# Talking to an Edge Strand: A Binder for a MoaD/ThiS Family Protein

## The target and its site

Our target was a MoaD/ThiS family protein from the archaeal candidate division MSBL1, possibly one domain of a longer chain. Proteins of this family are small sulfur carriers with a ubiquitin-like fold.

Target sequence: MKVEIDSLIGRRKHYNIIFEKDNITFADILEKISDEYEELSSKIFDDEGNLSNEVIAILSRKEEKSTSFTNTYRSGENIRSRENYLETEVKDGDKITLFPPMSGG

The site combined two kinds of surface. One was a greasy patch built from the target's Ile56, Ile58, Phe99 and Met102. The other was a strand running through Tyr73, Arg74 and Ser75, with exposed backbone available for pairing. Nearby loops added Leu8, Arg12 and Thr72.

The binder was a minibinder of 66 residues: a helix, three strands, then a second helix.

Starting binder sequence: MKIRELIEYLEREAEKRGGEMIVLEFDGLYYIALDSGDKLRPVPIPATDEEKSIRELLRFFESFFQ

In silico complex, binder last:
Amino acid sequence: MKVEIDSLIGRRKHYNIIFEKDNITFADILEKISDEYEELSSKIFDDEGNLSNEVIAILSRKEEKSTSFTNTYRSGENIRSRENYLETEVKDGDKITLFPPMSGG
Amino acid sequence: MKIRELIEYLEREAEKRGGEMIVLEFDGLYYIALDSGDKLRPVPIPATDEEKSIRELLRFFESFFQ
């Protein structure tokens, strides 16, 4: 299965992460990032190896192209909205967007 | 004015200037990011047609491209 990661932290980078199995969770994604994606790891994990509280992660599930809105438009859910967010199921073609919680203001 | 119409217009304006506009909606917000290749700046804008949301988005766009 394939999951897309779009990081908006610092310079924008896009990652395609491939898993050889089904039934993956957000925890599985974070572990793979920690193991294989050093640059991204340095941006999103705290000193304890946990996902930093300053990182927002939005899960967008691939839907039919039905909007005439903008080319990049997606709607999604904040993964961290639940206490057990690490167990969030991720499916083939899902996209996770990572960005800082800072206001642009 | 409708905030979605403004976003569509600004996407085209960003493209004319060699940039890209990234639009993500969650929790009643548009999270809008402008990317010029040299810099990337995101801003959360309430997903409403209120004048303050429109003004905030315009200010953000202008400040990013000068």
């Amino acid at each position: 299965m394939k999951v897309e990661i779009d990081s908006l932290i610092g310079r924008r980078k896009h990652y395609n992460i491939i898993f050889e199995k089904d039934n993956i969770t957000f925890a599985d994604i974070l572990e793979k990032i920690s193991d294989e994606y050093e640059e991204l790891s340095s941006k999103i994990f705290d000193d304890e190896g946990n996902l930093s509280n300053e990182v927002i992660a939005i899960l967008s599930r691939k839907e039919e192209k039905s909007t005439s809105f903008t080319n990049t438009y997606r709607s999604g859910e904040n993964i961290r909205s639940r206490e057990n967010y690490l167990e969030t199921e991720v499916k083939d073609g899902d996209k996770i967007t990572l960005f800082p919680p800072m206001s642009g203001g | 004015m409708k905030i979605r119409e403004l976003i569509e217009y600004l996407e085209r304006e960003a493209e004319k200037r060699g940039g890209e506009m990234i639009v993500l909606e969650f929790d009643g917000l548009y999270y809008i990011a402008l990317d010029s290749g040299d810099k990337l700046r995101p801003v959360p804008i309430p997903a409403t047609d209120e004048e303050k949301s429109i003004r905030e988005l315009l200010r953000f766009f202008e400040s990013f491209f000068q």

Its first strand paired with the target's strand, while its first helix leaned on the target's Phe69. Every mutation below is in the binder, and each variant was compared with the best design so far. Both the structures and the verdicts on binding came from computer models of the two proteins together; nothing here was measured.

## The greasy patch and its surroundings

The first variant carried Tyr31Phe and Val43Thr. Tyr31, on the second strand, lay against the target's Phe99; Val43, on the third, had no lasting contact with the target. Tagged with both mutations, the binder was predicted to bind the target far less readily, so the starting design was kept. The model found no trustworthy placement for the variant. Phenylalanine lacks tyrosine's hydroxyl, and that loss may have mattered, but the pair cannot be separated.

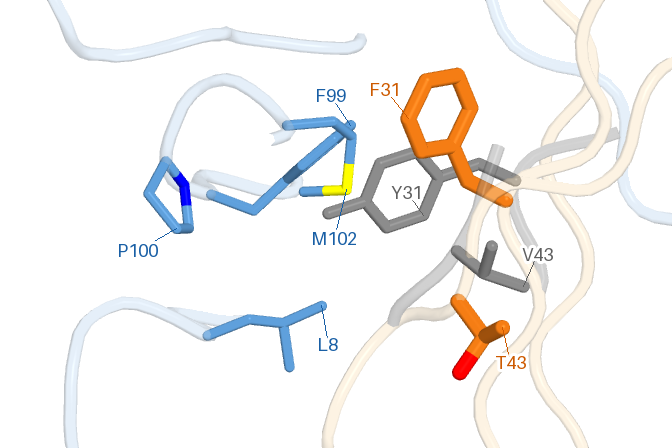
Close-up of Tyr31Phe and Val43Thr, with the old side chains gray, the new ones orange, and the target's Leu8, Phe99, Pro100 and Met102 blue. The close-ups each come from a single predicted structure, whose polar contacts are dashed; the description keeps to bonds found in a majority of the models.

Next, Val43Thr was paired with Lys52Glu, on the second helix. Neither original residue held on to the target. The pair was evaluated for its effect on binding, and the predicted call was strongly unfavorable. The start remained the best design so far. Again the complex could not be placed with confidence, and the contacts offer no explanation. Lys52Glu does reverse a charge, which might have disturbed the binder itself.

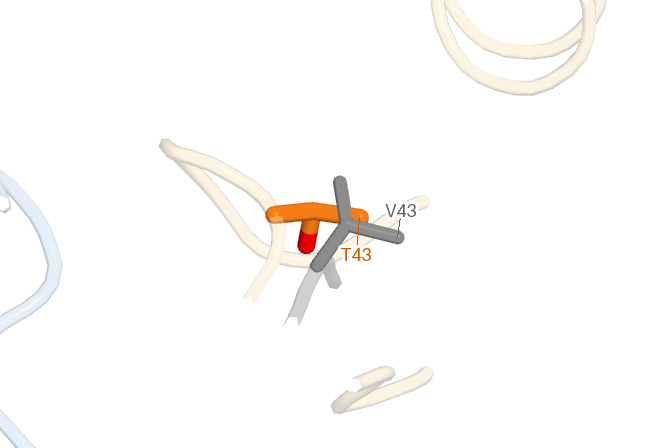
Close-up of Val43Thr, where no target residue is close enough to be drawn.

The third variant combined Phe26Tyr and Tyr30His. Phe26, on the first strand, packed against the target's Ile58 and Phe99; Tyr30, on the second, covered the target's Phe69. Change: Phe26Tyr with Tyr30His. Predicted effect on the binder's hold on the target: much looser. The best design did not change. No dependable pose emerged, so new contacts cannot be described. Both mutations made a greasy contact more polar, a plausible cost.

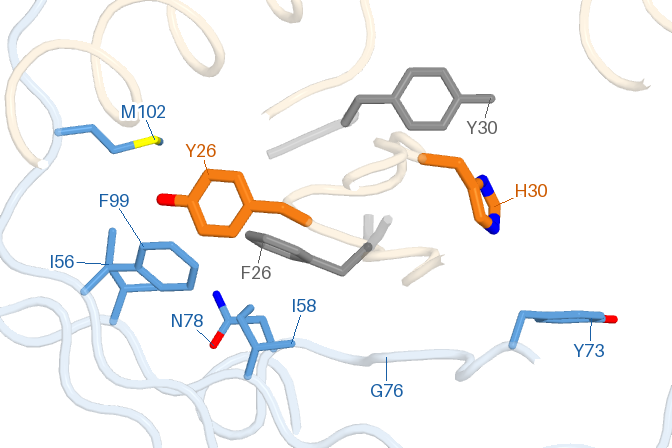
Close-up of Phe26Tyr and Tyr30His, with the target's Ile56, Ile58, Tyr73, Gly76, Asn78, Phe99 and Met102.

## The first helix and the strand pairing

We then moved to the helix with Arg4Ala, Ile7Tyr and Glu11Gln. Arg4 and Ile7 packed on the target's Phe69. Glu11 touched the target's Thr70, and its side chain hydrogen-bonded to the backbone of the target's Asn71. The predicted grip of this triple variant on the target loosened greatly, and the start was retained. The modelled interface was too uncertain to read. Alanine offers much less surface than arginine for packing, but any of the three could have been responsible.

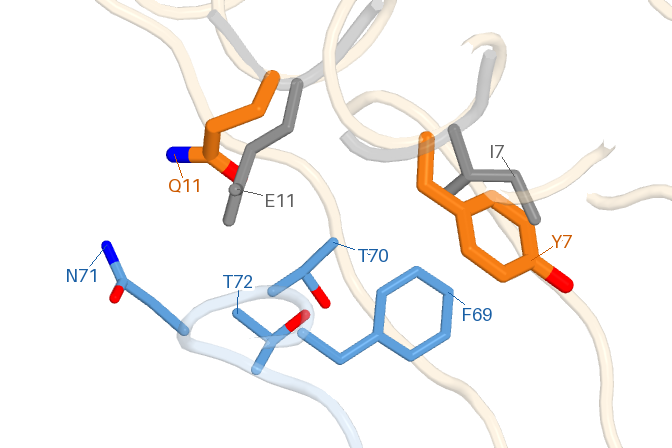
Close-up of Ile7Tyr and Glu11Gln, the variant laid onto the earlier design's pose, with the target's Phe69, Thr70, Asn71 and Thr72.

Another triple variant brought Arg4Asn, Leu24Asn and Leu40Asp. Arg4 again covered the target's Phe69. Leu24, on the first strand, packed on the target's Ile58, Arg74 and Thr97, and Leu40, on the third, met the target's Leu8 and Arg12. Tagged with these three, the binder was predicted to bind the target far less readily. We stayed with the start. Its placement, too, was unreliable. Asparagine is a poor polar substitute for leucine beside Ile58, which may be part of the story.

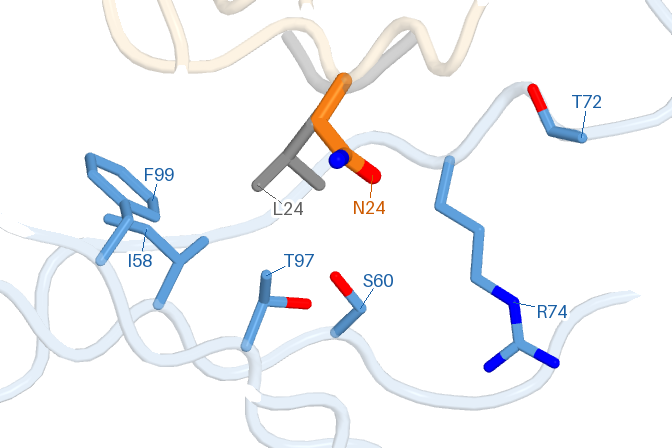
Close-up of Leu24Asn, the variant laid onto the earlier design's pose, with the target's Ile58, Ser60, Thr72, Arg74, Thr97 and Phe99.

The next variant revisited position 24 with Leu24Val, alongside Pro42Val and Val43Thr. Leu24 still had its contacts with the target's Ile58, Arg74 and Thr97, while Pro42 and Val43 had no steady ones. The trio was evaluated for its effect on binding, and the predicted call was favorable. It became the best design so far.

Val24 kept all three contacts and added the target's Phe99. Val42 reached the target's Met102, while Thr43 still touched nothing. The helix left the target's Phe69: Ile7 now met Tyr73, and Glu11 packed on and hydrogen-bonded to Thr72. Valine's smaller side chain may have suited position 24, but the credit belongs to the trio.

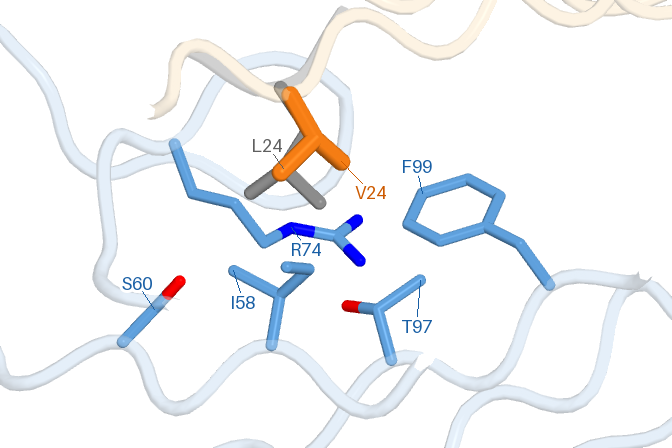
Close-up of Leu24Val, with the target's Ile58, Ser60, Arg74, Thr97 and Phe99.

From that design came Glu25Lys, Phe26His and Asp35Met. Glu25 hydrogen-bonded to the target's Tyr73, packed on Ser75, and paired backbone to backbone with Arg74 and Gly76. Phe26 packed on the target's Ile58, and Asp35 only grazed its Arg12. Change: all three together. Predicted effect on the binder's hold on the target: much looser. The previous trio was kept. No clear pose survived. Lysine reversed the charge at 25, and histidine put a more polar ring near Ile58; either might have hurt.

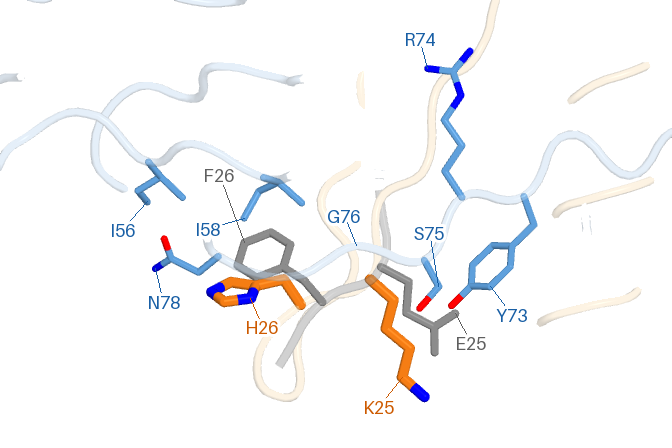
Close-up of Glu25Lys and Phe26His, with the target's Ile56, Ile58, Tyr73, Arg74, Ser75, Gly76 and Asn78.

Val24Leu and Thr43Val then restored two starting residues while leaving Val42 in place. Val24 was packing on the target's Ile58, Arg74, Thr97 and Phe99; Thr43 had no steady contact. The predicted grip of this variant on the target loosened greatly, so both reversions were dropped. The model gave no reliable arrangement. Leucine's extra bulk may have fitted poorly, though this pair could not say which reversion did the damage.

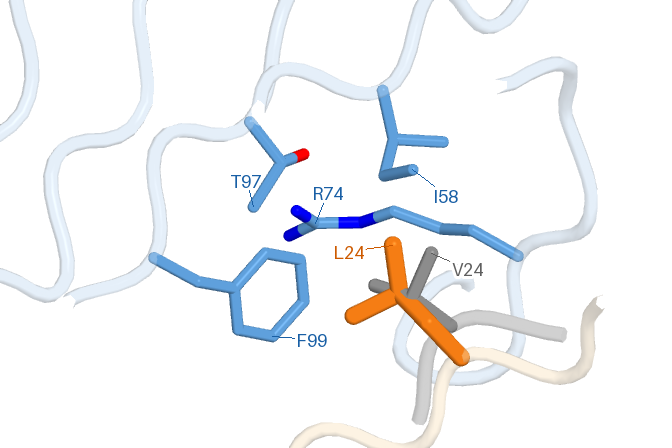
Close-up of Val24Leu, with the target's Ile58, Arg74, Thr97 and Phe99.

## Alongside Ile58

Phe26Ala came next, together with Asp49Ser. Phe26 packed on the target's Ile58, while Asp49, in a loop, had no steady contact. Tagged with the pair, the binder was predicted to bind the target more readily, and both mutations were carried forward.

Ala26 still touched Ile58, and Ser49 remained without a contact. The helix swung back to the target's Phe69 through Arg4, Ile7 and Glu8, giving up its contacts with Tyr73 and Thr72. A small nonpolar side chain may have relieved crowding at 26, although Asp49Ser was never tested separately.

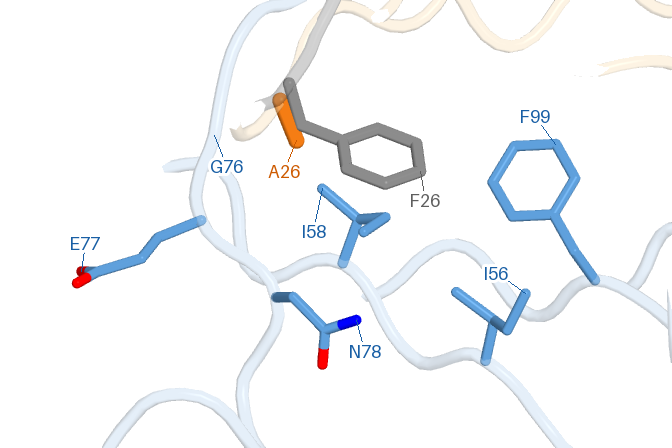
Close-up of Phe26Ala, with the target's Ile56, Ile58, Gly76, Glu77, Asn78 and Phe99.

The following variant held Ile7Leu, Glu11Lys and Ala26His. Ile7 was on the target's Phe69, Glu11 on Thr70 with its hydrogen bond to the backbone of Asn71, and Ala26 on Ile58. This triple was evaluated for its effect on binding, and the predicted call was strongly unfavorable. Ala26 and its neighbors stayed. The modelled complex was again unsettled. Histidine is larger and more polar than alanine, a likely burden beside Ile58, but lysine also reversed the charge at 11.

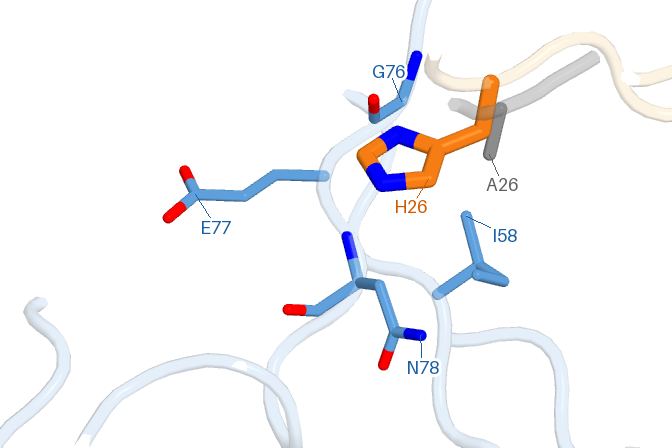
Close-up of Ala26His, with the target's Ile58, Gly76, Glu77 and Asn78.

Now Val24Leu was tried alone. In the best design so far, Val24 packed on the target's Ile58, Arg74 and Phe99. Change: Val24Leu. Predicted effect on the binder's hold on the target: much looser. Val24 was retained. Leu24 touched Ile58, Thr97 and Phe99, but no longer Arg74. Glu20 also lost its packing on the target's Thr72, and Glu25 lost Ser75. With no companion mutation to blame, leucine's greater size is the likeliest culprit.

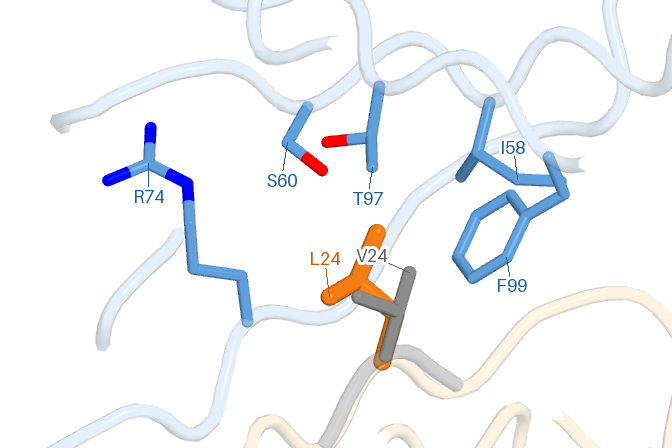
Close-up of Val24Leu as a single mutation, with the target's Ile58, Ser60, Arg74, Thr97 and Phe99.

Glu25Tyr and Ala26Leu changed two neighbors. Glu25 hydrogen-bonded to the target's Tyr73, packed on Tyr73 and Ser75, and paired with the backbones of Arg74 and Gly76; Ala26 packed on Ile58. The predicted grip of this double variant on the target loosened greatly, and it was set aside.

The binder had shifted on the target. Tyr25 made a backbone hydrogen bond to Ser66, while Leu26 touched Ile58, Ser66, Thr67 and Ser68. Asp35 gained a salt bridge with Arg12, but the helix lost Phe69. Added bulk at both positions may have forced the move.

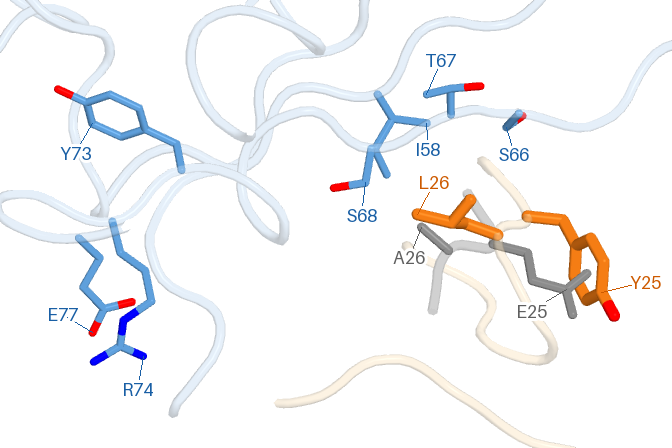
Close-up of Glu25Tyr and Ala26Leu, with the target's Ile58, Ser66, Thr67, Ser68, Tyr73, Arg74 and Glu77.

Tyr31His tested the second strand by itself. Tyr31 now packed on the target's Ile56, Ile58, Phe99 and Met102. Tagged Tyr31His, the binder was predicted to bind the target far less readily, so Tyr31 stayed. His31 kept Ile56, Ile58 and Phe99 but lost Met102, as did Val42. Ala33 picked up the target's Leu8. Histidine's smaller, more polar ring was probably a weaker partner for this greasy patch.

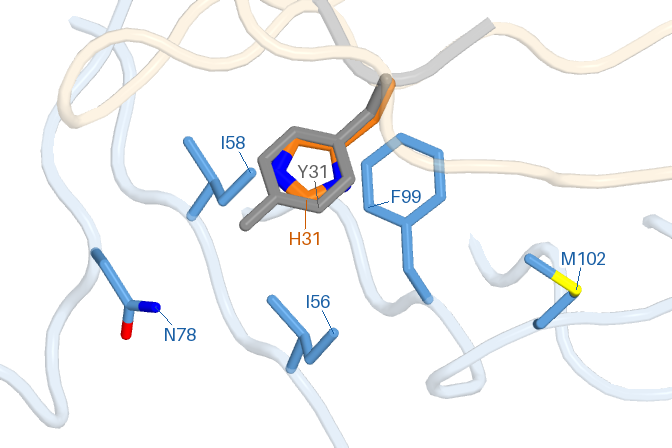
Close-up of Tyr31His, with the target's Ile56, Ile58, Asn78, Phe99 and Met102.

The next variant combined Glu11Lys, Val24Pro and Tyr31Phe. Glu11 had its contacts with the target's Thr70 and Asn71, Val24 with Ile58, Arg74 and Phe99, and Tyr31 with all four greasy residues of the patch. The set was evaluated for its effect on binding, and the predicted call was strongly unfavorable. Nothing was carried over. The model could not settle on a pose. Lysine reversed the charge at 11, one possible problem among three.

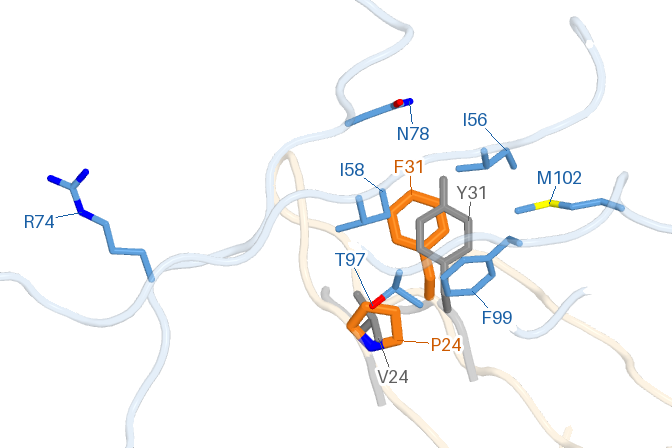
Close-up of Val24Pro and Tyr31Phe, with the target's Ile56, Ile58, Arg74, Asn78, Thr97, Phe99 and Met102.

Glu11Lys and Val24Pro were then tested with Tyr31 intact. The old contacts were the same: Glu11 with the target's Thr70 and Asn71, Val24 with Ile58, Arg74 and Phe99. Change: Glu11Lys with Val24Pro. Predicted effect on the binder's hold on the target: much looser. The best design stood. Confidence in the pose was lacking here too, so Tyr31Phe was not needed for the poor result. Proline has no backbone N–H to offer a hydrogen bond, which may make it a bad guest in this strand.

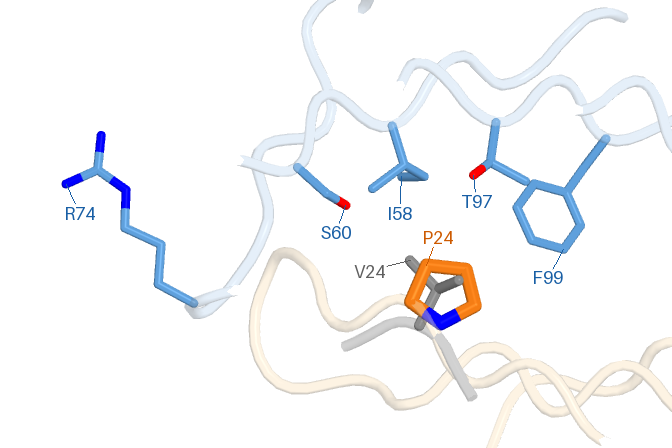
Close-up of Val24Pro, with the target's Ile58, Ser60, Arg74, Thr97 and Phe99.

Ile7Leu, Glu11Pro and Ala26Val followed. Ile7 sat on the target's Phe69, Glu11 held Thr70 and the backbone of Asn71, and Ala26 met Ile58. The predicted grip of this variant on the target loosened greatly, and all three mutations were left behind.

Leu7 had no steady contact, and Pro11 came only marginally near Thr72. Val26 touched Ile58 and Gly76. Val23 gained backbone pairing with Thr72, yet Arg4 and Glu8 lost Phe69, and Glu20 lost Thr72. Proline cannot replace glutamate's side-chain hydrogen bond, a likely contributor.

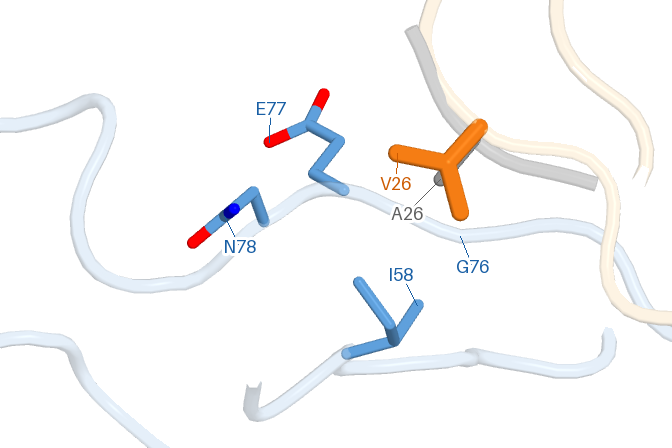
Close-up of Ala26Val, with the target's Ile58, Gly76, Glu77 and Asn78.

## Around Thr72 and Arg12

Met21Leu was a single mutation at the start of the first strand. Met21 made a backbone hydrogen bond to the target's Thr72. Tagged Met21Leu, the binder was predicted to bind the target more readily, and leucine joined the best design so far.

Leu21 packed on Thr72. The helix moved again: Arg4 and Ile7 exchanged the target's Phe69 for Tyr73, Glu8 let go of Phe69, and Glu11 gained a hydrogen bond to Thr72. Leucine's compact, branched side chain may simply have fitted better than methionine's flexible one.

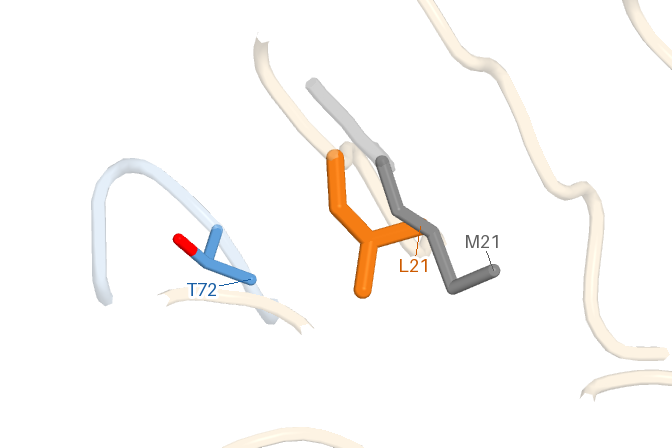
Close-up of Met21Leu, with the target's Thr72.

Glu20Gln altered the neighboring residue, whose glutamate formed a salt bridge with the target's Arg12. It was evaluated for its effect on binding, and the predicted call was neutral. Glu20 was kept. Gln20 hydrogen-bonded to Arg12 instead. That surviving polar contact may have compensated for the lost charge.

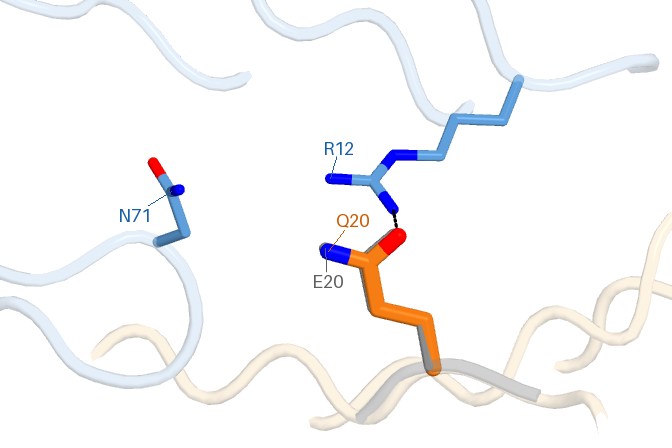
Close-up of Glu20Gln, with the target's Arg12 and Asn71.

Finally, Tyr31Phe returned with Ile32Thr and Ile54Lys. Tyr31 packed on the target's Ile56, Phe99 and Met102; Ile32, on the second strand, and Ile54, on the second helix, had no steady target contact. Change: these three together. Predicted effect on the binder's hold on the target: much looser. The variant was not adopted. No credible pose was found. Replacing two nonpolar isoleucines with a polar and a charged residue may have unsettled the binder itself.

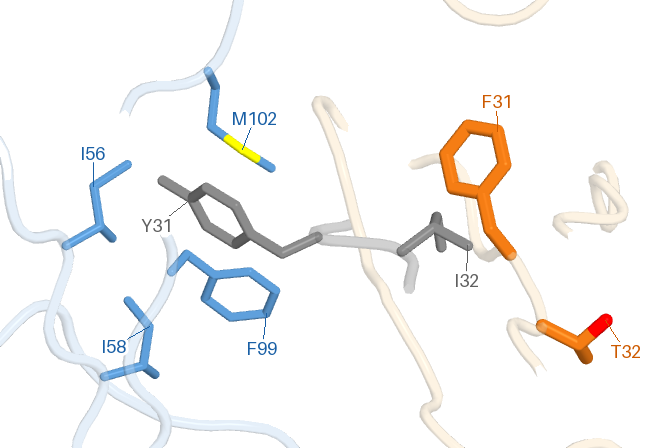
Close-up of Tyr31Phe and Ile32Thr, the variant laid onto the earlier design's pose, with the target's Ile56, Ile58, Phe99 and Met102.

## The complete interface

The overall best was therefore the Met21Leu design, which also carried Leu24Val, Phe26Ala, Pro42Val, Val43Thr and Asp49Ser. It was predicted to bind far better than the start, with a confidently modelled interface.

Final binder sequence: MKIRELIEYLEREAEKRGGELIVVEADGLYYIALDSGDKLRVTPIPATSEEKSIRELLRFFESFFQ

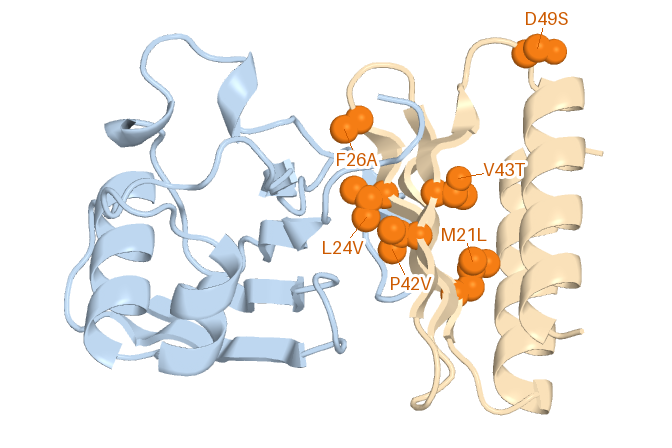
The whole final complex, target pale blue and binder pale orange, with the side chains that differ from the start as orange spheres.

## What this target wants from a binder

The predictions favored a first strand that paired with the target's Thr72, Arg74 and Gly76 while presenting small or medium nonpolar side chains. Position 24 gave the clearest lesson: valine was favored, and leucine alone was much worse. Asparagine and proline also failed there, though only in combinations. At 26, alanine appeared in a favored pair, whereas tyrosine, histidine, leucine and valine all appeared in poor combinations. That pattern suggests keeping the side chain small beside the target's Ile58, without proving it.

Leucine at 21 was favored over methionine on its own. Tyrosine at 31 looked valuable against Ile56, Phe99 and Met102: histidine alone was much worse, and phenylalanine never succeeded, though it always had company. Val42 also reached the greasy patch, but its benefit was not isolated.

Near the target's Arg12, position 20 accepted either glutamate or glutamine. Glutamate at 11 and 25 remained the safer choice, since every combination replacing either was unfavorable. The helix could lean on Phe69 or on Tyr73 and Thr72 in favored designs, so neither arrangement was essential. Overall, the predictions favored preserving the strand pairing, matching greasy surface with well-sized nonpolar or aromatic groups, and avoiding excess bulk at 24, proline in the pairing strand, and charge reversals at 11 and 25.